Engineer: The target is peptidylprolyl isomerase: MGVQKTTLQEGTGPIPKPGQQVTIQYTGYLKDTTKPDNKGEKFDSSVGRGPFVVQIGTGQVIKGWDEGVTTMKQGEKATLDITSGFPGHIPPNASLIFDVELQKVQ

The starting nanobody is: QVQLQESGGGLVQAGGSLRLSCTTSGFDFRWYGGSWFRQAPGEEREFVGRINPVGDTTRYADSVKGRFTISRDNAKNTFYLQMNSLKTEDTAVYYCAAFHTILDPEYWGQGTQVTVSS

The two are predicted to dock like this:
Amino acid sequence: MGVQKTTLQEGTGPIPKPGQQVTIQYTGYLKDTTKPDNKGEKFDSSVGRGPFVVQIGTGQVIKGWDEGVTTMKQGEKATLDITSGFPGHIPPNASLIFDVELQKVQ
Amino acid sequence: QVQLQESGGGLVQAGGSLRLSCTTSGFDFRWYGGSWFRQAPGEEREFVGRINPVGDTTRYADSVKGRFTISRDNAKNTFYLQMNSLKTEDTAVYYCAAFHTILDPEYWGQGTQVTVSS
């Protein structure tokens, strides 16, 4: 509903269940349909700061991540198109594009 | 305990400049971006601008582009809003927020009043 996942590289490992920790590299863009791959302004990236470790599926992250990442296999690279993302710091109704790599499920 | 404290507000003449500071504590500043919002009496809160966690990307509302600049100082755990060419319609309470692009919740300051007189 609020996220569309497009797999860029299949993973071979487990799919995380709600409550598990995941280790993810990500880059986030504002969605801009006038740009290649709909990737507008890059607003964040974990590249260079080390991978991001978080509990998934329990509301600790934005909903589009909880929904999208719990469909990924460990080792998968995917794009998450989050059409209902609405963080309070981003203009209302902003859509987000995330490139994500699920490195580890614990 | 998480704290965000805005400062630097006050009375300024139209055409003037003012710099707001948002000093933070209680979280790992390097993983958080900063946003500024403003709210005039009787109005909805309006996005002003933001700076991402890395500090290399900023975005501004159209109403302030070219006049306002957001920056950050990681050594001081502080976000800044430089406001130039101020107009009477910039009069509002200005709020700082700290956000992680993925984590919930975001954190908010209590606001600082900016009044621009003609």

Analyst: All structures and outcomes here are computed predictions, plausible but unverified by measurement.

Engineer: Does changing the binder's Trp31 to Gln and His100 to Arg reduce affinity?

Analyst: Yes, predicted affinity falls, so the start remains the working design. Neither version has a reliable pose, so contacts cannot explain these CDR1 and CDR3 changes.

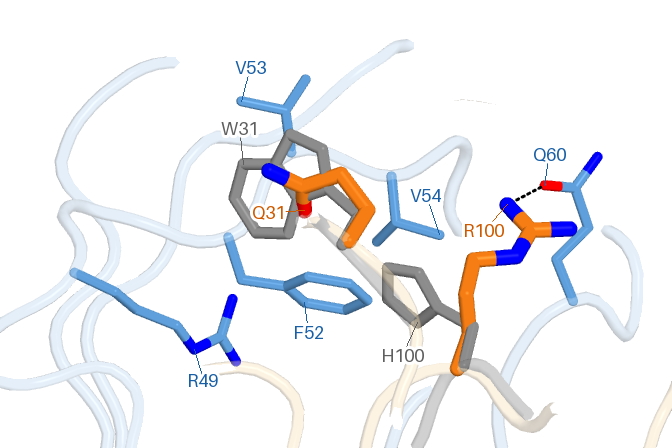
Trp31 to Gln and His100 to Arg, with the old binder overlaid on the new pose, old side chains gray, new ones orange, and target Arg49, Phe52 and Gln60 blue. The close-ups each come from a single predicted structure, whose polar contacts are dashed; a bond that most other predictions lack is treated as absent in the text.

Engineer: What do Ser35 to Tyr and Asp104 to Glu do to the interaction?

Analyst: Nothing notable is predicted, and neither is kept. With a ring added in CDR1 and a longer acid in CDR3, the binder's placement remains uncertain.

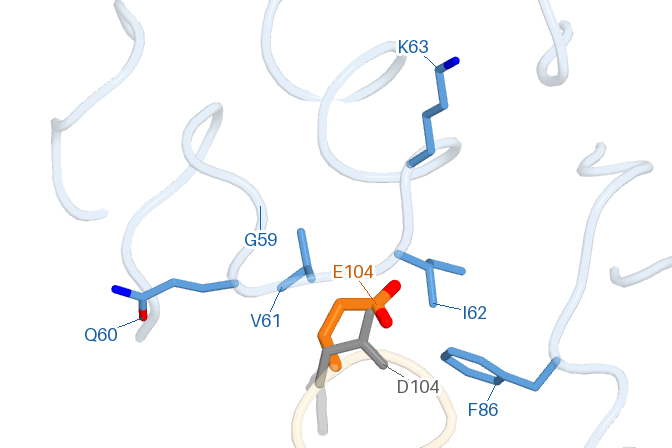
Asp104 to Glu, with target Ile62, Lys63 and Phe86.

Engineer: Is the Arg59 to Val mutant predicted to bind more strongly?

Analyst: No, it appears comparable, so Arg59 stays. Removing this CDR2 charge still yields no dependable pose.

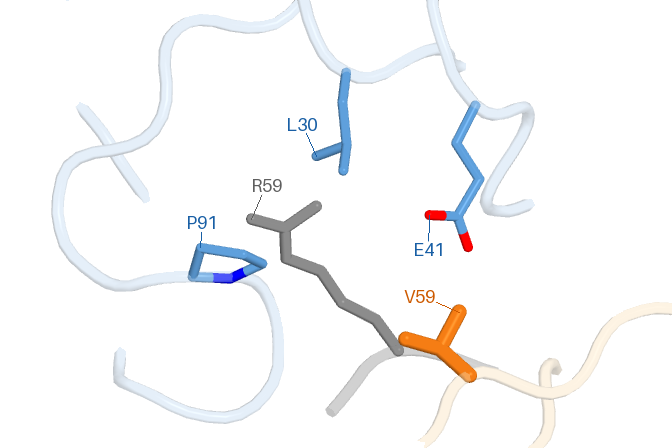
Arg59 to Val, with target Leu30, Glu41 and Pro91.

Engineer: Do Thr101 to Ile and Leu103 to Ile strengthen or weaken binding?

Analyst: They are predicted to strengthen it, and both enter the working design. A credible pose emerges, with CDR3's Ile101 against target Phe43, Ile90 and Phe98, and Ile103 against target Phe52. Replacing threonine's hydroxyl with hydrocarbon plausibly suits that oily patch, though this mutant cannot separate the two changes.

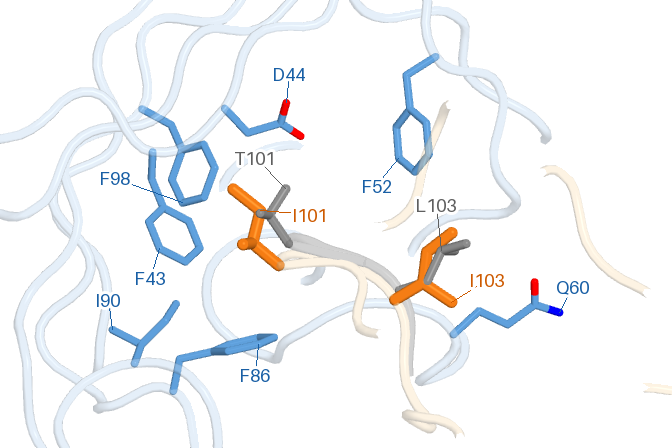
Thr101 to Ile and Leu103 to Ile, with target Phe43, Phe52, Ile90 and Phe98.

Engineer: Following Pro53 to Ser, how does the binder compare with the working design?

Analyst: It is predicted to bind better, and serine is kept. In CDR2, proline simply rests against target Asp44. Serine hydrogen-bonds to target Asp44 and Arg49, and the binder's backbone at 53 and 54 also bonds to Asp44. This charged patch probably rewards the hydroxyl and backbone NH that proline lacks.

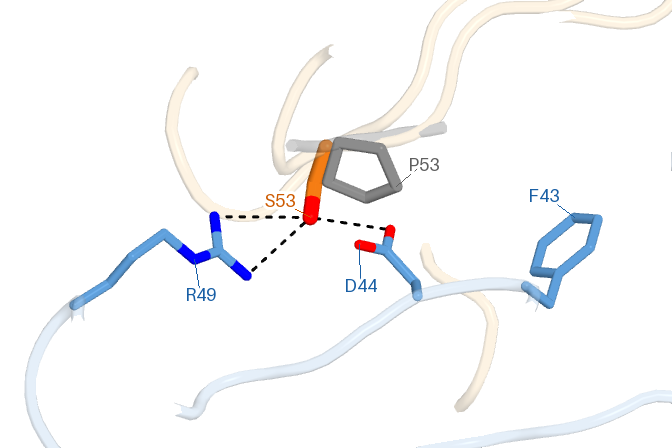
Pro53 to Ser, with target Phe43, Asp44 and Arg49.

Engineer: Do Ile101 to Thr and Glu106 to Thr reduce affinity?

Analyst: Yes, predicted affinity drops, and both are discarded. In the working design, Ile101 sits in the hydrophobic patch and Glu106 hydrogen-bonds to target His89. The mutant cannot be placed reliably, and either CDR3 change could be responsible.

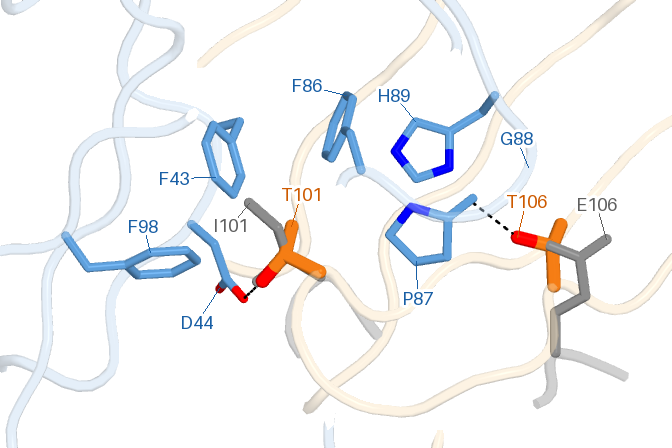
Ile101 to Thr and Glu106 to Thr, with target Phe43, His89 and Phe98.

Engineer: What do Ser53 to Gly and Ile102 to Arg do to the interaction?

Analyst: They greatly loosen the modelled interaction, so neither stays. The pose becomes uncertain. Glycine lacks serine's hydroxyl, while arginine brings charge to where Ile102 nestles among target Tyr26, Phe52, Val61, Trp65 and Phe98. Both could be costly.

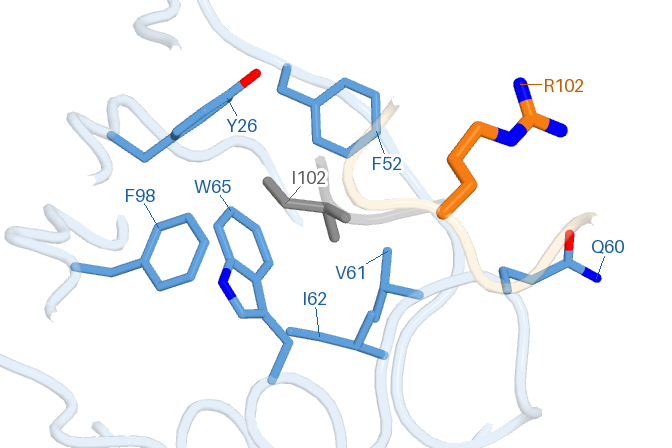
Ile102 to Arg, with target Tyr26, Phe52, Val61, Trp65 and Phe98.

Engineer: Is Glu106 to Thr alone predicted to give stronger binding?

Analyst: No, it appears comparable, and the working design is unchanged. Threonine loses the bond to target His89 and finds no consistent partner. That bond seems dispensable, which points to Ile101 to Thr as the problem in the earlier pair.

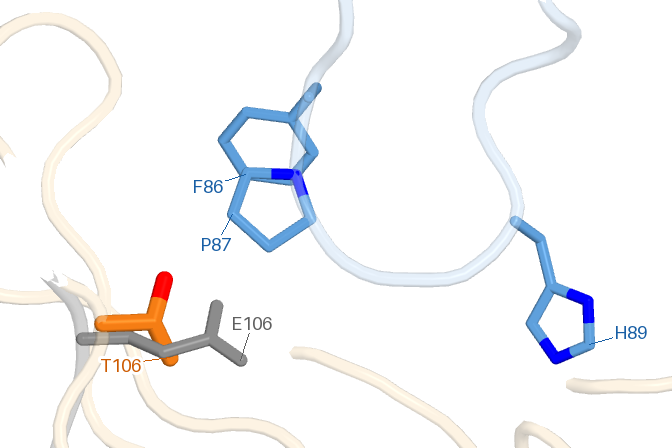
Glu106 to Thr, with target Phe86, Pro87 and His89.

Engineer: Do Ile103 to Leu, Pro105 to Val and Glu106 to Thr strengthen or weaken binding?

Analyst: They are predicted to strengthen it greatly, and all three carry forward. Leu103 meets target Phe52 as isoleucine does, neither residue at 105 makes lasting contact, and Thr106 only grazes target His89 and Ile90. Elsewhere, the binder's Asn52 shifts its hydrogen bond from the backbone of target Phe43 to that of Lys42. These contacts hardly explain so large a gain. Removing proline may let CDR3 settle differently, but no single change can take the credit.

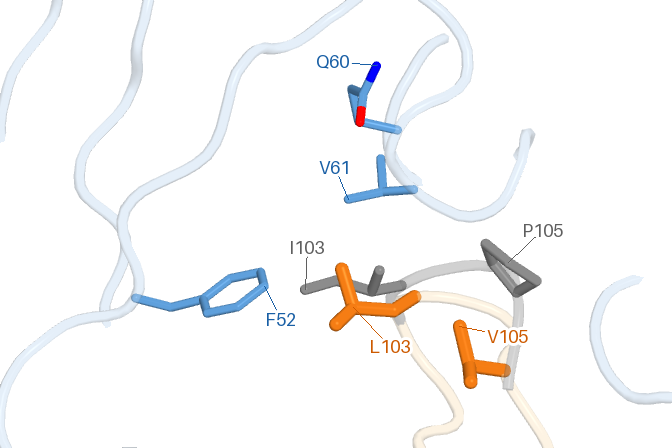
Ile103 to Leu and Pro105 to Val, with target Phe52, Gln60 and Val61.

Engineer: Following Trp31 to Gln alone, how does the binder compare?

Analyst: It is expected to bind better, and Gln31 joins the working design. Tryptophan leans on target Ser46 and Arg49, whereas glutamine only brushes target Asp44, Arg49 and Phe52. No strong new contact accounts for the gain; perhaps this polar edge prefers a flexible, polar side chain to a bulky ring.

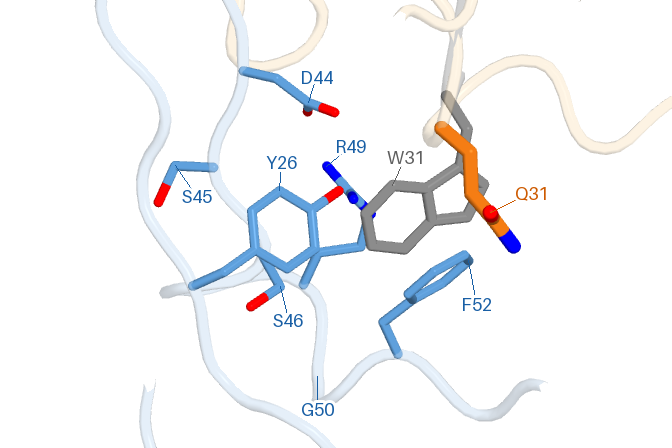
Trp31 to Gln, with target Asp44, Ser46, Arg49 and Phe52.

Engineer: Do Gln31 to Arg, Asn52 to Arg and Phe99 to Tyr reduce affinity?

Analyst: Yes, computed affinity falls, and none is kept. Arg31 bonds to the backbone of target Arg49 and Gly50, and Tyr99 preserves the contact with target His89. Arg52 trades a bond to target Lys42's backbone for one to His89's, plus a salt bridge with Glu41. Meanwhile, the binder's Arg50 loses its bond to His89, and its Asp56 loses a salt bridge with Lys42. The new interactions may be displacing more useful ones.

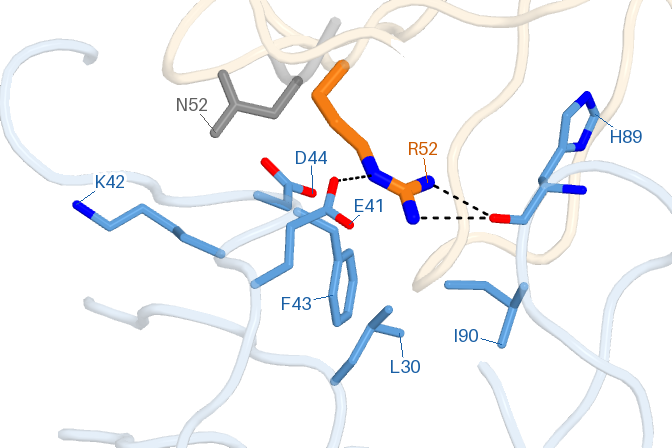
Asn52 to Arg, with target Glu41, Lys42, Phe43 and His89.

Engineer: What do Gln31 to Arg and Asp104 to Ser do to the interaction?

Analyst: The predicted interaction holds about level, so neither is adopted. Arg31 again bonds to the target backbone, and either residue at 104 only skims target Ile62 and Phe86. Extra hydrogen bonds need not help, perhaps because they replace bonds to water. This also suggests that the previous loss comes from Arg52 or Tyr99.

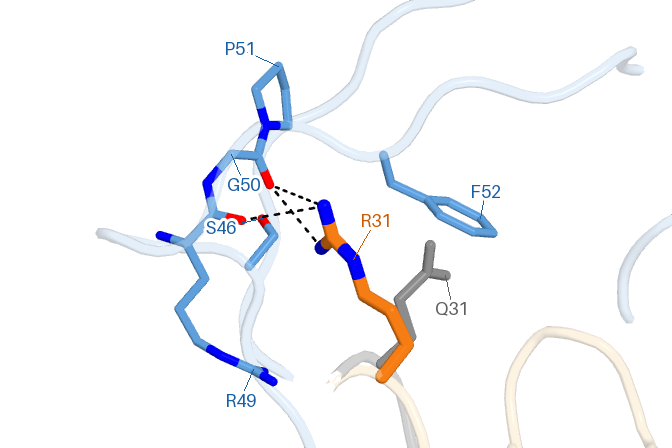
Gln31 to Arg, with target Arg49 and Gly50.

Engineer: Is the Ile102 to Tyr mutant predicted to bind more strongly?

Analyst: No, it appears to bind far more weakly, and Ile102 stays. Isoleucine occupies the aromatic pocket while its backbone hydrogen-bonds to that of target Ile62. Tyrosine leaves no trustworthy pose, probably because its rigid, hydroxyl-tipped ring does not fit.

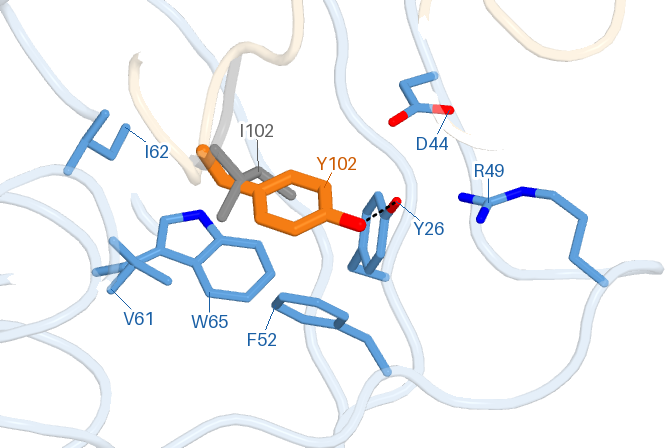
Ile102 to Tyr, with target Tyr26, Phe52, Ile62 and Trp65.

Engineer: Do Arg59 to His and Ile102 to Met strengthen or weaken binding?

Analyst: They are predicted to weaken it, and both are dropped. Either residue at 59 scarcely reaches target Glu41. Met102 keeps the backbone bond and most pocket contacts but loses target Phe98, and the binder's hold on target His89 and Arg49 thins. Branched isoleucine may fill the pocket better, though a cost from His59 cannot be excluded.

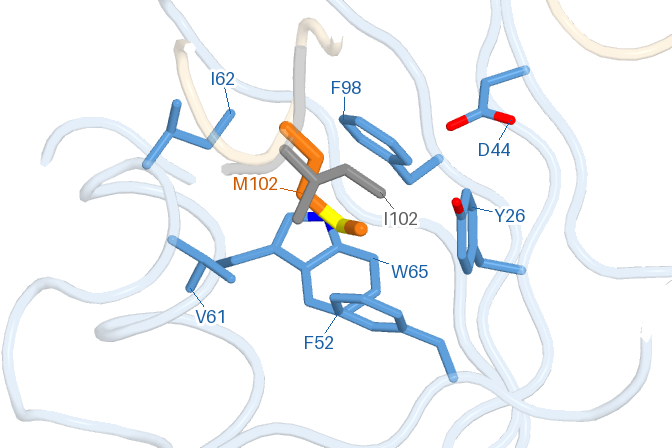
Ile102 to Met, with target Tyr26, Val61, Trp65 and Phe98.

Engineer: Following Leu103 to Phe, how does the binder compare?

Analyst: It is predicted to bind comparably, so leucine remains. Phenylalanine still lies against target Phe52 and also reaches Val61. This position seems to have room for a ring without benefiting from one.

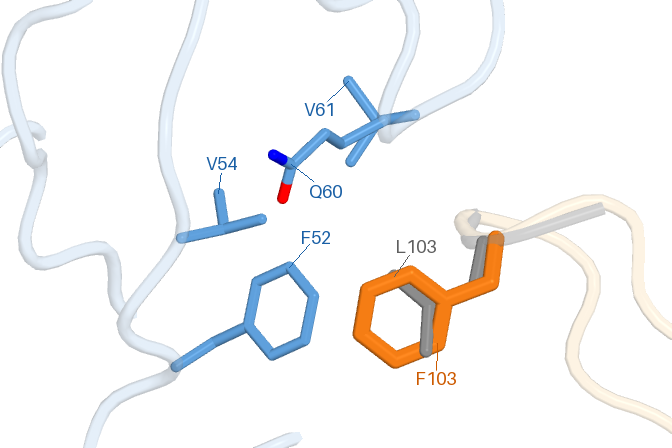
Leu103 to Phe, with target Phe52 and Val61.

Engineer: Does Ser53 to Arg reduce affinity?

Analyst: Yes, predicted affinity falls sharply, and serine stays. Arginine forms a salt bridge with target Asp44 and bonds to Ser45's backbone, but gives up serine's bond to target Arg49. The binder's Asn52 also loses target Lys42 and Phe43. The long side chain probably disturbs how CDR2 sits, and its charge may repel Arg49.

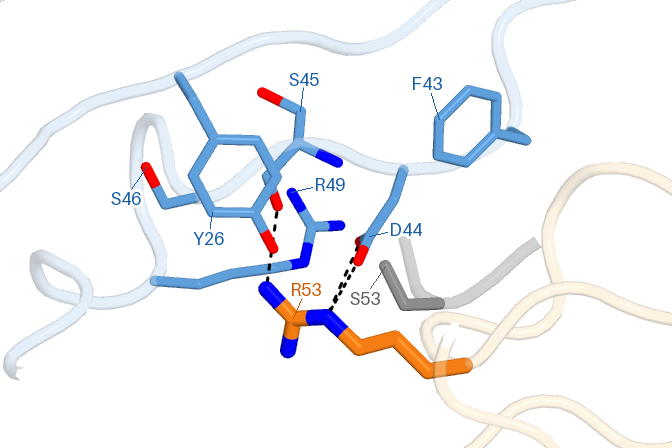
Ser53 to Arg, with target Asp44, Ser45 and Arg49.

Engineer: Which design ranks best overall?

Analyst: The one carrying Trp31 to Gln, Pro53 to Ser, Thr101 to Ile, Pro105 to Val and Glu106 to Thr, with leucine back at 103. It is predicted to bind far better than the start, through a confidently modelled interface.

Its sequence is: QVQLQESGGGLVQAGGSLRLSCTTSGFDFRQYGGSWFRQAPGEEREFVGRINSVGDTTRYADSVKGRFTISRDNAKNTFYLQMNSLKTEDTAVYYCAAFHIILDVTYWGQGTQVTVSS

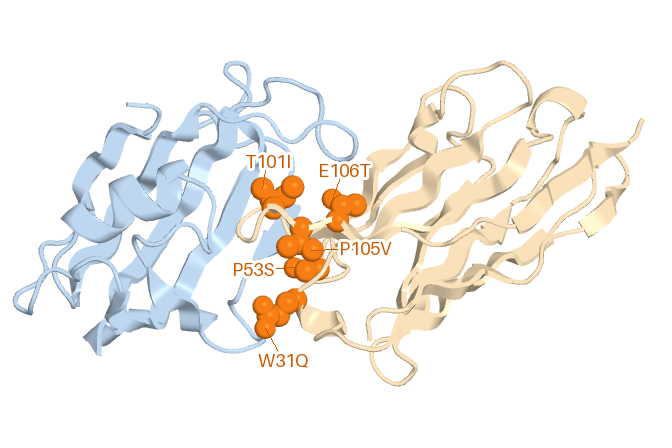
The whole final complex, with the target pale blue, the binder pale orange and side chains that differ from the start as orange spheres.

Engineer: What does this target want from a binder?

Analyst: The predictions favor a hydrophobic CDR3 tip: Ile101 against target Phe43, Phe86 and Ile90, Ile102 in the aromatic pocket with its backbone bonded to target Ile62, and leucine or phenylalanine at 103 against target Phe52. Val105 and Thr106 are favored as a set with Leu103.

In CDR2, they favor a small hydrogen-bonding serine at 53, facing target Asp44 and Arg49. The binder's Arg50, Asn52 and Asp56 make polar links to target Glu41 and Lys42, while its Ser35, Phe37 and Phe99 surround target His89. A flexible, polar residue appears to suit binder position 31.

They argue against threonine at 101, tyrosine and probably charge at 102, and proline or arginine at 53. Even a new salt bridge can accompany weaker predicted binding when neighboring contacts are lost.